# Tuning a nanobody against CheD

The target is the probable chemoreceptor glutamine deamidase CheD from a Leptospiraceae bacterium.

Target sequence: MNLPENILDVFLQPGDFYWGDSETRIRTLLGSCVSFCLWHPYLKIGGMCHYMLPSRGVRRNLENRLDGRYADEAMEMFLIEIERANTKPQEYKVKLFGGASMFSDMNLRINKQSENTDFIRLQDMGTRNIEKARQLVETFRLNVTSENLGGTRHRRLHFDLWSGNVWLKRQETNE

Starting nanobody, numbered sequentially along the chain: EVQLVESGGGVVQPGGSLRLSCVASRIIRSLPYMAWYRQTPGNQRDWLATILFADGKIYADSVKGRFTVSRDNAKNTVYLQMNSLRPEDTALYYCRDKIFGYWGQGTLVTVSS

Predicted complex (target, then binder):
Amino acid sequence: MNLPENILDVFLQPGDFYWGDSETRIRTLLGSCVSFCLWHPYLKIGGMCHYMLPSRGVRRNLENRLDGRYADEAMEMFLIEIERANTKPQEYKVKLFGGASMFSDMNLRINKQSENTDFIRLQDMGTRNIEKARQLVETFRLNVTSENLGGTRHRRLHFDLWSGNVWLKRQETNE
Amino acid sequence: EVQLVESGGGVVQPGGSLRLSCVASRIIRSLPYMAWYRQTPGNQRDWLATILFADGKIYADSVKGRFTVSRDNAKNTVYLQMNSLRPEDTALYYCRDKIFGYWGQGTLVTVSS
């Protein structure tokens, strides 16, 4: 393991996006949210997102700024950095994490229905985020090299840009 | 098979305007990652503008404020609006699909008195 001497350690909150270099470690915690981890194996640059929702849907032109809470906008943030690096999306190794099915107070707050149908739909936000990730992979022909998606458990990630490795602390701390 | 066809080039006086179009074949149903380039004889192709699927737009410094890229997905078309044209804008203009790497054949723009 060749650790950089001066590591920049970044923690992503939901909706955050970060693009870094070979001296960067990016960390996050995922429930129903999904992270794309992009890494260029030669340039040792890349980044991570932490999106919460697939898209804003049909919205008026009230906001022009990108918002990393939405999968499609987080992907656009990646494409901007890819353009600035004078690279192509297919040059990056892509890893996907998250999308757990979670029971949370947000389901109860958003939909105060006693109906099973409405409750089940809110419980599938992780599934919706996974579906959007797969759509974006297909649209941009991304080179996905590994996935750890779905289930019911939170994930803690460490993404080391000097190696491209992503560590899942929740599964096994000694893996 | 995917084809990109540029059009809208021509001869224009300095200070004039042109709108270039790039129409994609039906195999490309959306144009989520498209760019415009230009080339003068003996030189490499210069990047001008990129349009992304969430309508993000990035411009080279040389054209910022004068050129505008846009998209009409219903027509599978990307546009380059060129205003305040100068003689040094004379070039062969290309669109490019940045996902698959396809180039069009180009459309010639000549800015001269």

All structures here are computed, so every effect on binding is a prediction rather than a measurement.

## Round 1: Pro32→Val/Thr50→Gln

Pro32→Val/Thr50→Gln ranks far worse than the reference, the best design so far, which here is the starting nanobody. In the reference, Pro32 in CDR1 grazes target Thr139 and Phe140, while Thr50 in CDR2 hydrogen-bonds to target Glu83 and rests against it. The variant cannot be placed reliably on CheD, and this pair alone does not show which substitution is responsible.

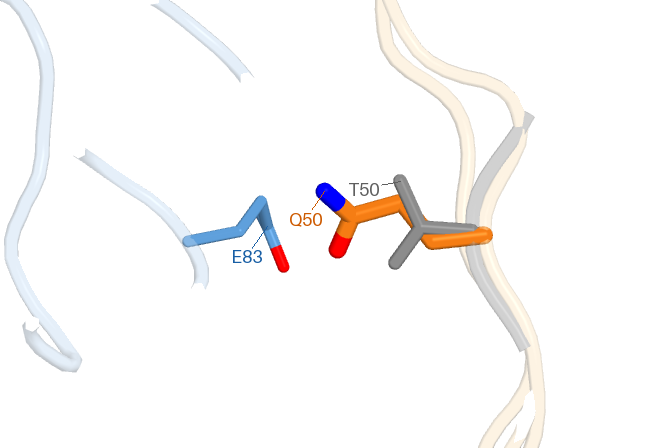
Thr50→Gln near target Glu83, with the variant laid onto the earlier pose, the old side chain gray, the new one orange and the target blue. The close-ups each come from a single predicted structure, whose polar contacts are dashed; the text counts only contacts that most of the models share.

## Round 2: Ile99→Asn/Phe100→Tyr

Ile99→Asn/Phe100→Tyr is a poorer predicted binder. Both original CDR3 residues lie against target Arg141, and Ile99 also meets target Phe140. The variant has no dependable pose, but both replacements are more polar, suggesting that this patch prefers nonpolar partners.

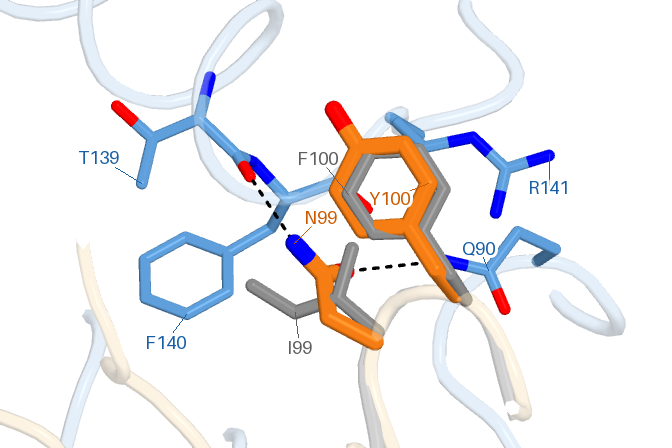
Ile99→Asn/Phe100→Tyr beside target Gln90, Thr139, Phe140 and Arg141.

## Round 3: Tyr33→Glu/Thr50→Ser

Tyr33→Glu/Thr50→Ser is computed to be strongly unfavorable. Binder Tyr33 covers target Leu79, Glu83, Pro89 and Phe140 and, like Thr50, hydrogen-bonds to Glu83. No convincing complex emerges for the variant. Repulsion between the new glutamate and Glu83 is plausible, though the serine could contribute too.

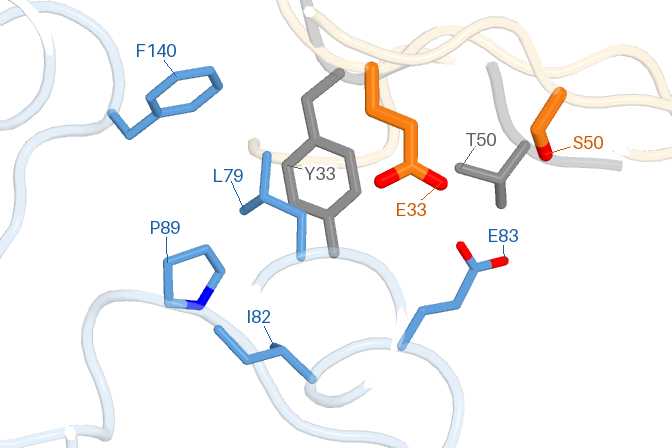
Tyr33→Glu/Thr50→Ser with target Leu79, Glu83, Pro89 and Phe140.

## Round 4: Gly56→Ser

Gly56→Ser is predicted to bind more tightly and becomes the reference. This CDR2 glycine offers target Glu76 only a backbone hydrogen bond. Serine keeps it and adds a side-chain hydrogen bond and packing, while the backbone of binder Asp55 also bonds to Glu76. Extra donors around the carboxylate probably explain the gain, which comes even though binder Phe53 loses packing against target Met75, Glu76 and Leu79.

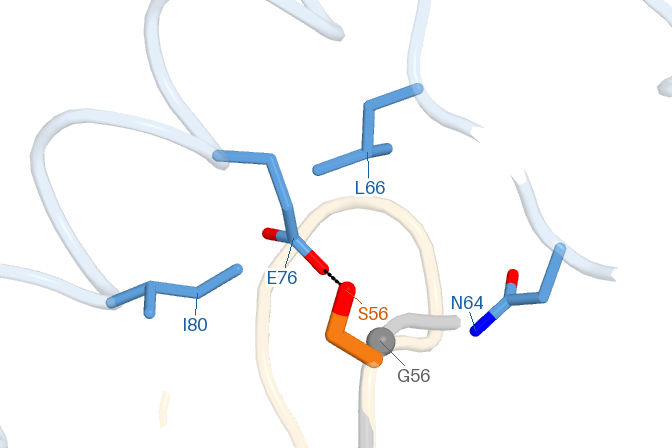
Gly56→Ser among target Asn64, Leu66, Glu76 and Ile80.

## Round 5: Phe53→Ile/Ile99→Ala

Phe53→Ile/Ile99→Ala ranks far worse. In the reference, binder Phe53 touches target Asp72, Leu136 and Phe140, and binder Ile99 meets Phe140 and Arg141. Shrinking both may strip away nonpolar cover around Phe140, although the variant's pose is too uncertain to confirm this.

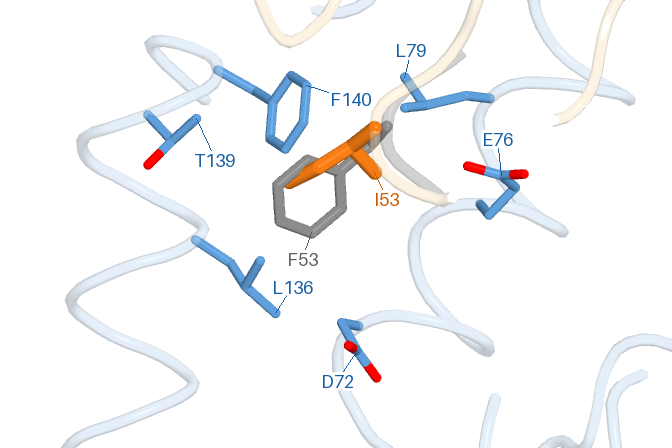
Phe53→Ile with target Asp72, Glu76, Leu136 and Phe140.

## Round 6: Thr50→Gln

On its own, Thr50→Gln is a much poorer predicted binder, with no trustworthy pose. Threonine both touches and hydrogen-bonds to target Glu83. Glutamine can also donate hydrogen bonds, so its greater length is the likelier problem. This substitution could account for round 1 without any harm from Val32.

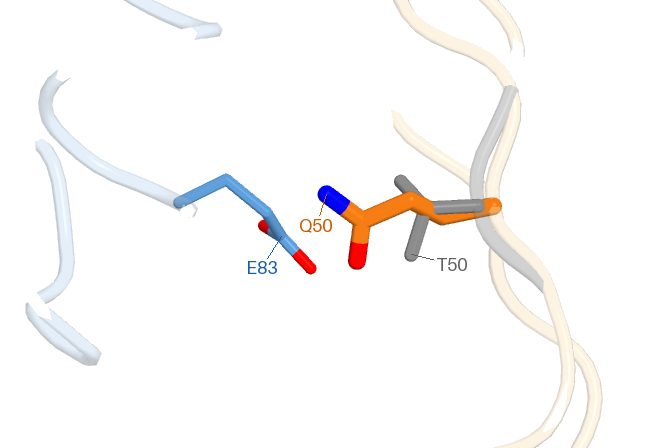
Thr50→Gln beside target Glu83, with the variant superimposed on the earlier pose.

## Round 7: Thr50→Gln/Ala54→Pro

Thr50→Gln/Ala54→Pro is predicted to bind far more weakly. The nanobody shifts, and neither new residue holds a steady contact, so the bonds from Thr50 to target Glu83 and from the Ala54 backbone to target Glu76 disappear. Proline has no backbone NH to donate, which may compound the damage already seen with glutamine.

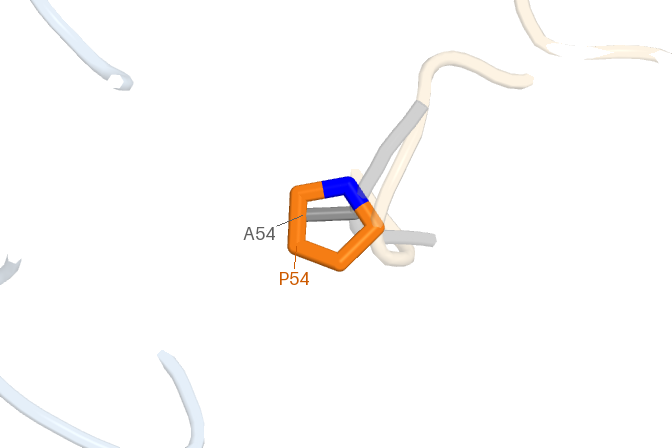
Ala54→Pro, with the old binder laid onto the new pose and no target residue near enough to draw.

## Round 8: Tyr33→Trp

Tyr33→Trp is computed to be unfavorable. Tryptophan retains tyrosine's packing against target Leu79, Glu83 and Pro89 but drops the hydrogen bond to Glu83. From this round alone, either the missing bond or the bulkier ring could be the cause.

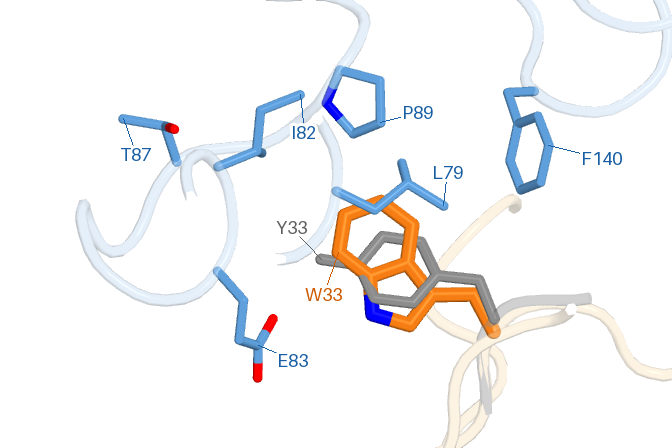
Tyr33→Trp facing target Leu79, Ile82, Glu83 and Pro89.

## Round 9: Asp55→Leu/Ile58→Leu

Asp55→Leu/Ile58→Leu ranks better, and both CDR2 substitutions join Ser56 in the reference. Leu55 preserves the backbone bond to target Glu76 and reaches target Leu66, while Leu58 sits against target Glu83 as isoleucine does. Binder Phe53 regains the packing lost in round 4. Added nonpolar contact and less negative charge near Glu76 may help, but neither substitution can be credited separately.

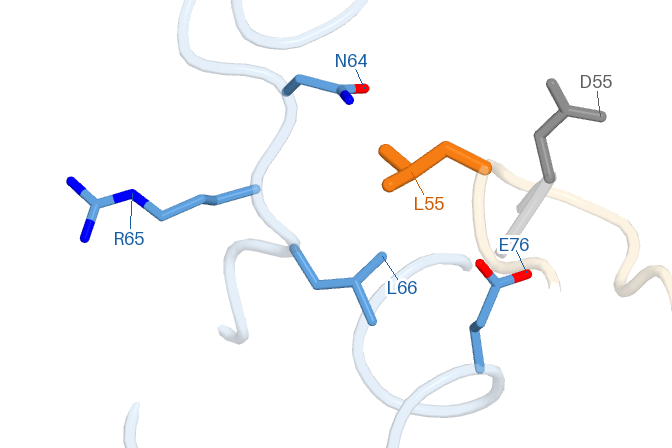
Asp55→Leu near target Asn64, Arg65, Leu66 and Glu76.

## Round 10: Ser56→Tyr

Ser56→Tyr gives a much poorer predicted binder. Tyrosine keeps the backbone bond to target Glu76, still touches Glu76 and Ile80, and adds target Leu66. However, serine's side-chain hydrogen bond is gone, along with the packing that binder Phe53 has just regained. The position appears to suit a small donor better than a large ring.

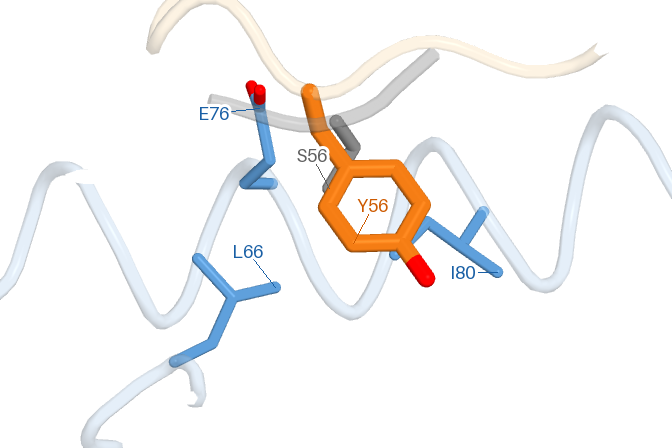
Ser56→Tyr alongside target Leu66, Glu76 and Ile80.

## Round 11: Tyr33→Arg/Ile99→Thr

With Tyr33→Arg/Ile99→Thr, the design ranks far worse. Arginine replaces the hydrogen bond to target Glu83 with a salt bridge and still meets target Pro89. Threonine gives up isoleucine's contacts with target Phe140 and Arg141, merely brushing Thr139, and binder Phe53 again loses packing. The salt bridge does not rescue the pair, though each substitution's share of the loss is unknown.

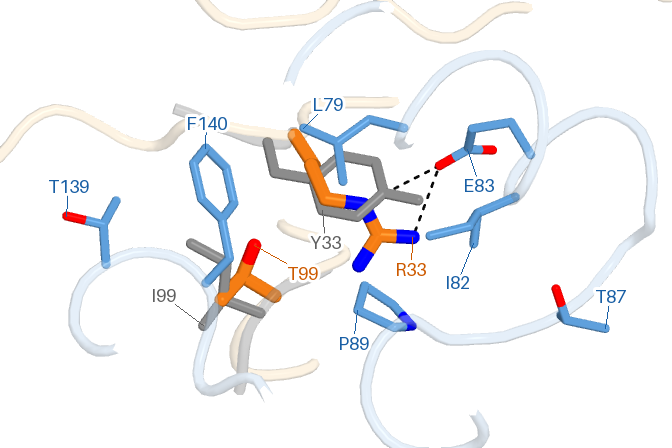
Tyr33→Arg/Ile99→Thr with target Glu83, Pro89, Thr139 and Phe140.

## Round 12: Tyr33→Phe

Tyr33→Phe ranks about level with the reference and is not adopted. Phenylalanine loses the hydrogen bond to target Glu83, keeps the packing against Glu83 and Pro89, and picks up target Leu79. The hydroxyl therefore looks dispensable, making bulk the more likely explanation for round 8.

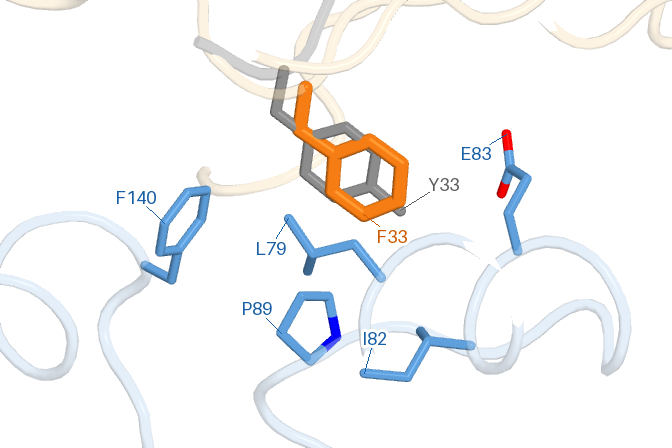
Tyr33→Phe beside target Leu79, Ile82, Glu83 and Pro89.

## Round 13: Tyr33→Trp/Phe100→Ser

Tyr33→Trp/Phe100→Ser is predicted to bind more weakly. Tryptophan lies against target Leu79 and Pro89 but loses tyrosine's hold on Glu83, and serine hardly reaches target Arg141, where phenylalanine rests. Since tryptophan alone already ranks worse, the cost of Ser100 remains unclear.

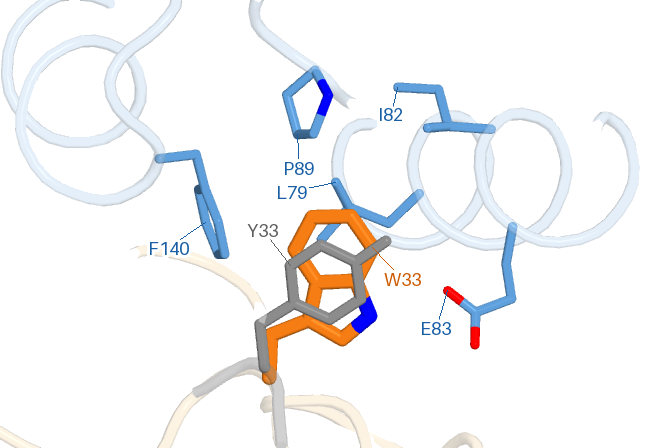
Tyr33→Trp with target Leu79, Glu83, Pro89 and Phe140.

## Round 14: Pro32→Asp

Pro32→Asp is computed to be roughly neutral, so proline stays. Aspartate keeps proline's contact with target Phe140 but not Thr139. Elsewhere, the binder's framework Trp47 gains a hydrogen bond to target Glu83, its Leu58 reaches target Ile80, and its Leu55 leaves target Leu66. These changes may offset one another.

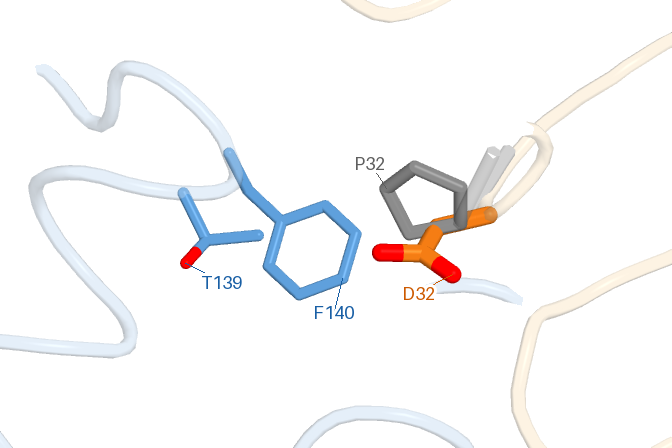
Pro32→Asp next to target Thr139 and Phe140.

## Round 15: Ala54→Leu

Ala54→Leu is a better predicted binder and is carried forward. Leucine preserves alanine's backbone bond and packing with target Glu76 and extends to target Asp72 and Glu73. Binder Trp47 gains its bond to target Glu83, while binder Phe53 loses packing against target Met75, Glu76 and Leu79. The likely benefit is broader coverage of the helix, since even acidic residues offer carbon atoms to lean on.

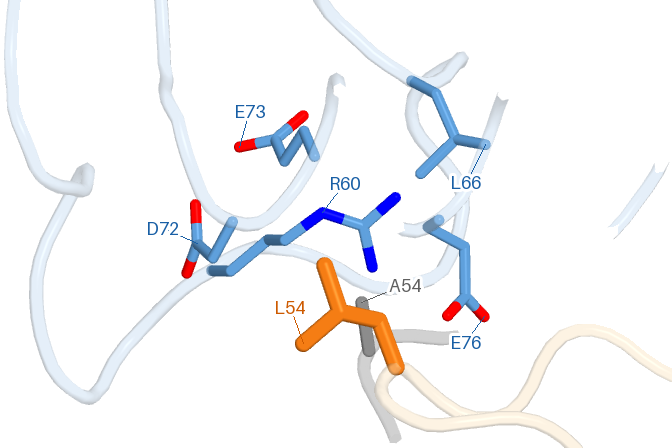
Ala54→Leu among target Leu66, Asp72, Glu73 and Glu76.

## Round 16: Tyr33→Leu

Tyr33→Leu leaves the ranking essentially unchanged, and the reference keeps tyrosine. Leucine still touches target Glu83 and Pro89 but not Leu79, and Glu83 loses its hydrogen bonds from binder positions 33 and 47. A moderately sized nonpolar side chain seems sufficient here, even without a ring.

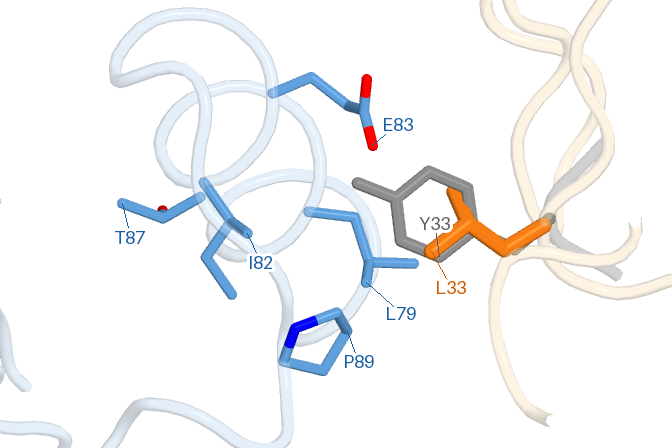
Tyr33→Leu near target Leu79, Ile82, Glu83 and Pro89.

## Round 17: Leu52→Phe/Leu55→Asp

Leu52→Phe/Leu55→Asp is computed to be favorable and becomes the reference. In CDR2, Phe52 keeps leucine's contacts with target Glu76, Leu79 and Ile80 and adds Glu83. The restored Asp55 loses the backbone bond and only skims Glu76. Binder Leu58 gains target Arg84, while binder Pro32 leaves target Thr139. The ring's wider reach is a plausible cause, but it is not tested alone.

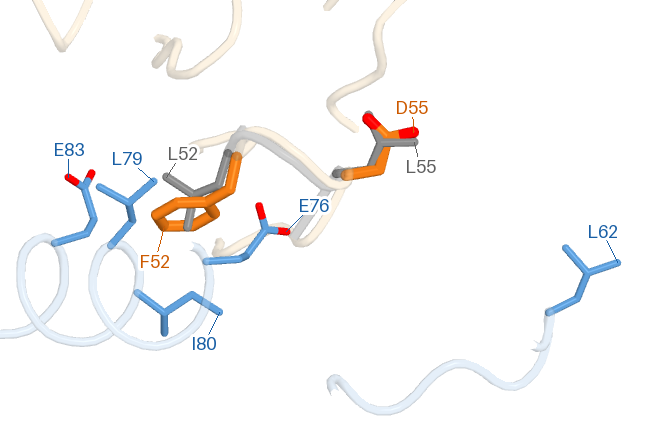
Leu52→Phe/Leu55→Asp with target Glu76, Leu79, Ile80 and Glu83.

## The resulting design

The best design overall is that of round 17. It carries Leu52→Phe/Ala54→Leu/Gly56→Ser/Ile58→Leu, all in CDR2, ranks far better than the starting nanobody and has a confidently predicted interface.

Final sequence: EVQLVESGGGVVQPGGSLRLSCVASRIIRSLPYMAWYRQTPGNQRDWLATIFFLDSKLYADSVKGRFTVSRDNAKNTVYLQMNSLRPEDTALYYCRDKIFGYWGQGTLVTVSS

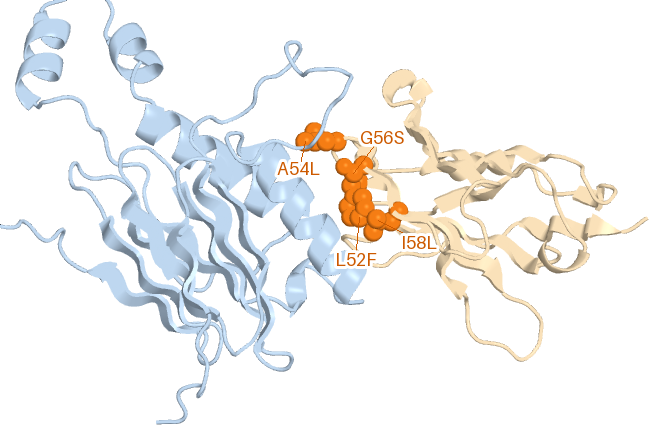
The final complex, with the target pale blue, the binder pale orange and side chains that differ from the start as orange spheres.

## What CheD wants from a binder

The predictions favor hydrogen-bond donors around target Glu76 and Glu83. Glu76 engages the binder's backbone at positions 53, 54 and 56, plus the small hydroxyl side chain of Ser56. Glu83 accepts bonds from binder Tyr33, Trp47 and the compact Thr50, and forms a salt bridge with binder Lys98.

Around these anchors, the models favor nonpolar cover. Binder Phe52, Phe53, Leu54 and Leu58 line the target's helical surface from Asp72 to Arg84, while binder Ile99 and Phe100 cover the patch at target Phe140 and Arg141. Binder position 33 accepts tyrosine, phenylalanine or leucine about equally, position 32 tolerates aspartate, and improved designs carry either aspartate or leucine at 55.

The clearest predicted liabilities are oversized replacements in the binder: glutamine at 50, tyrosine at 56 and, less severely, tryptophan at 33. Charged residues at 33, proline at 54, and smaller or more polar residues at 53, 99 and 100 also warrant caution, although that evidence comes only from paired substitutions.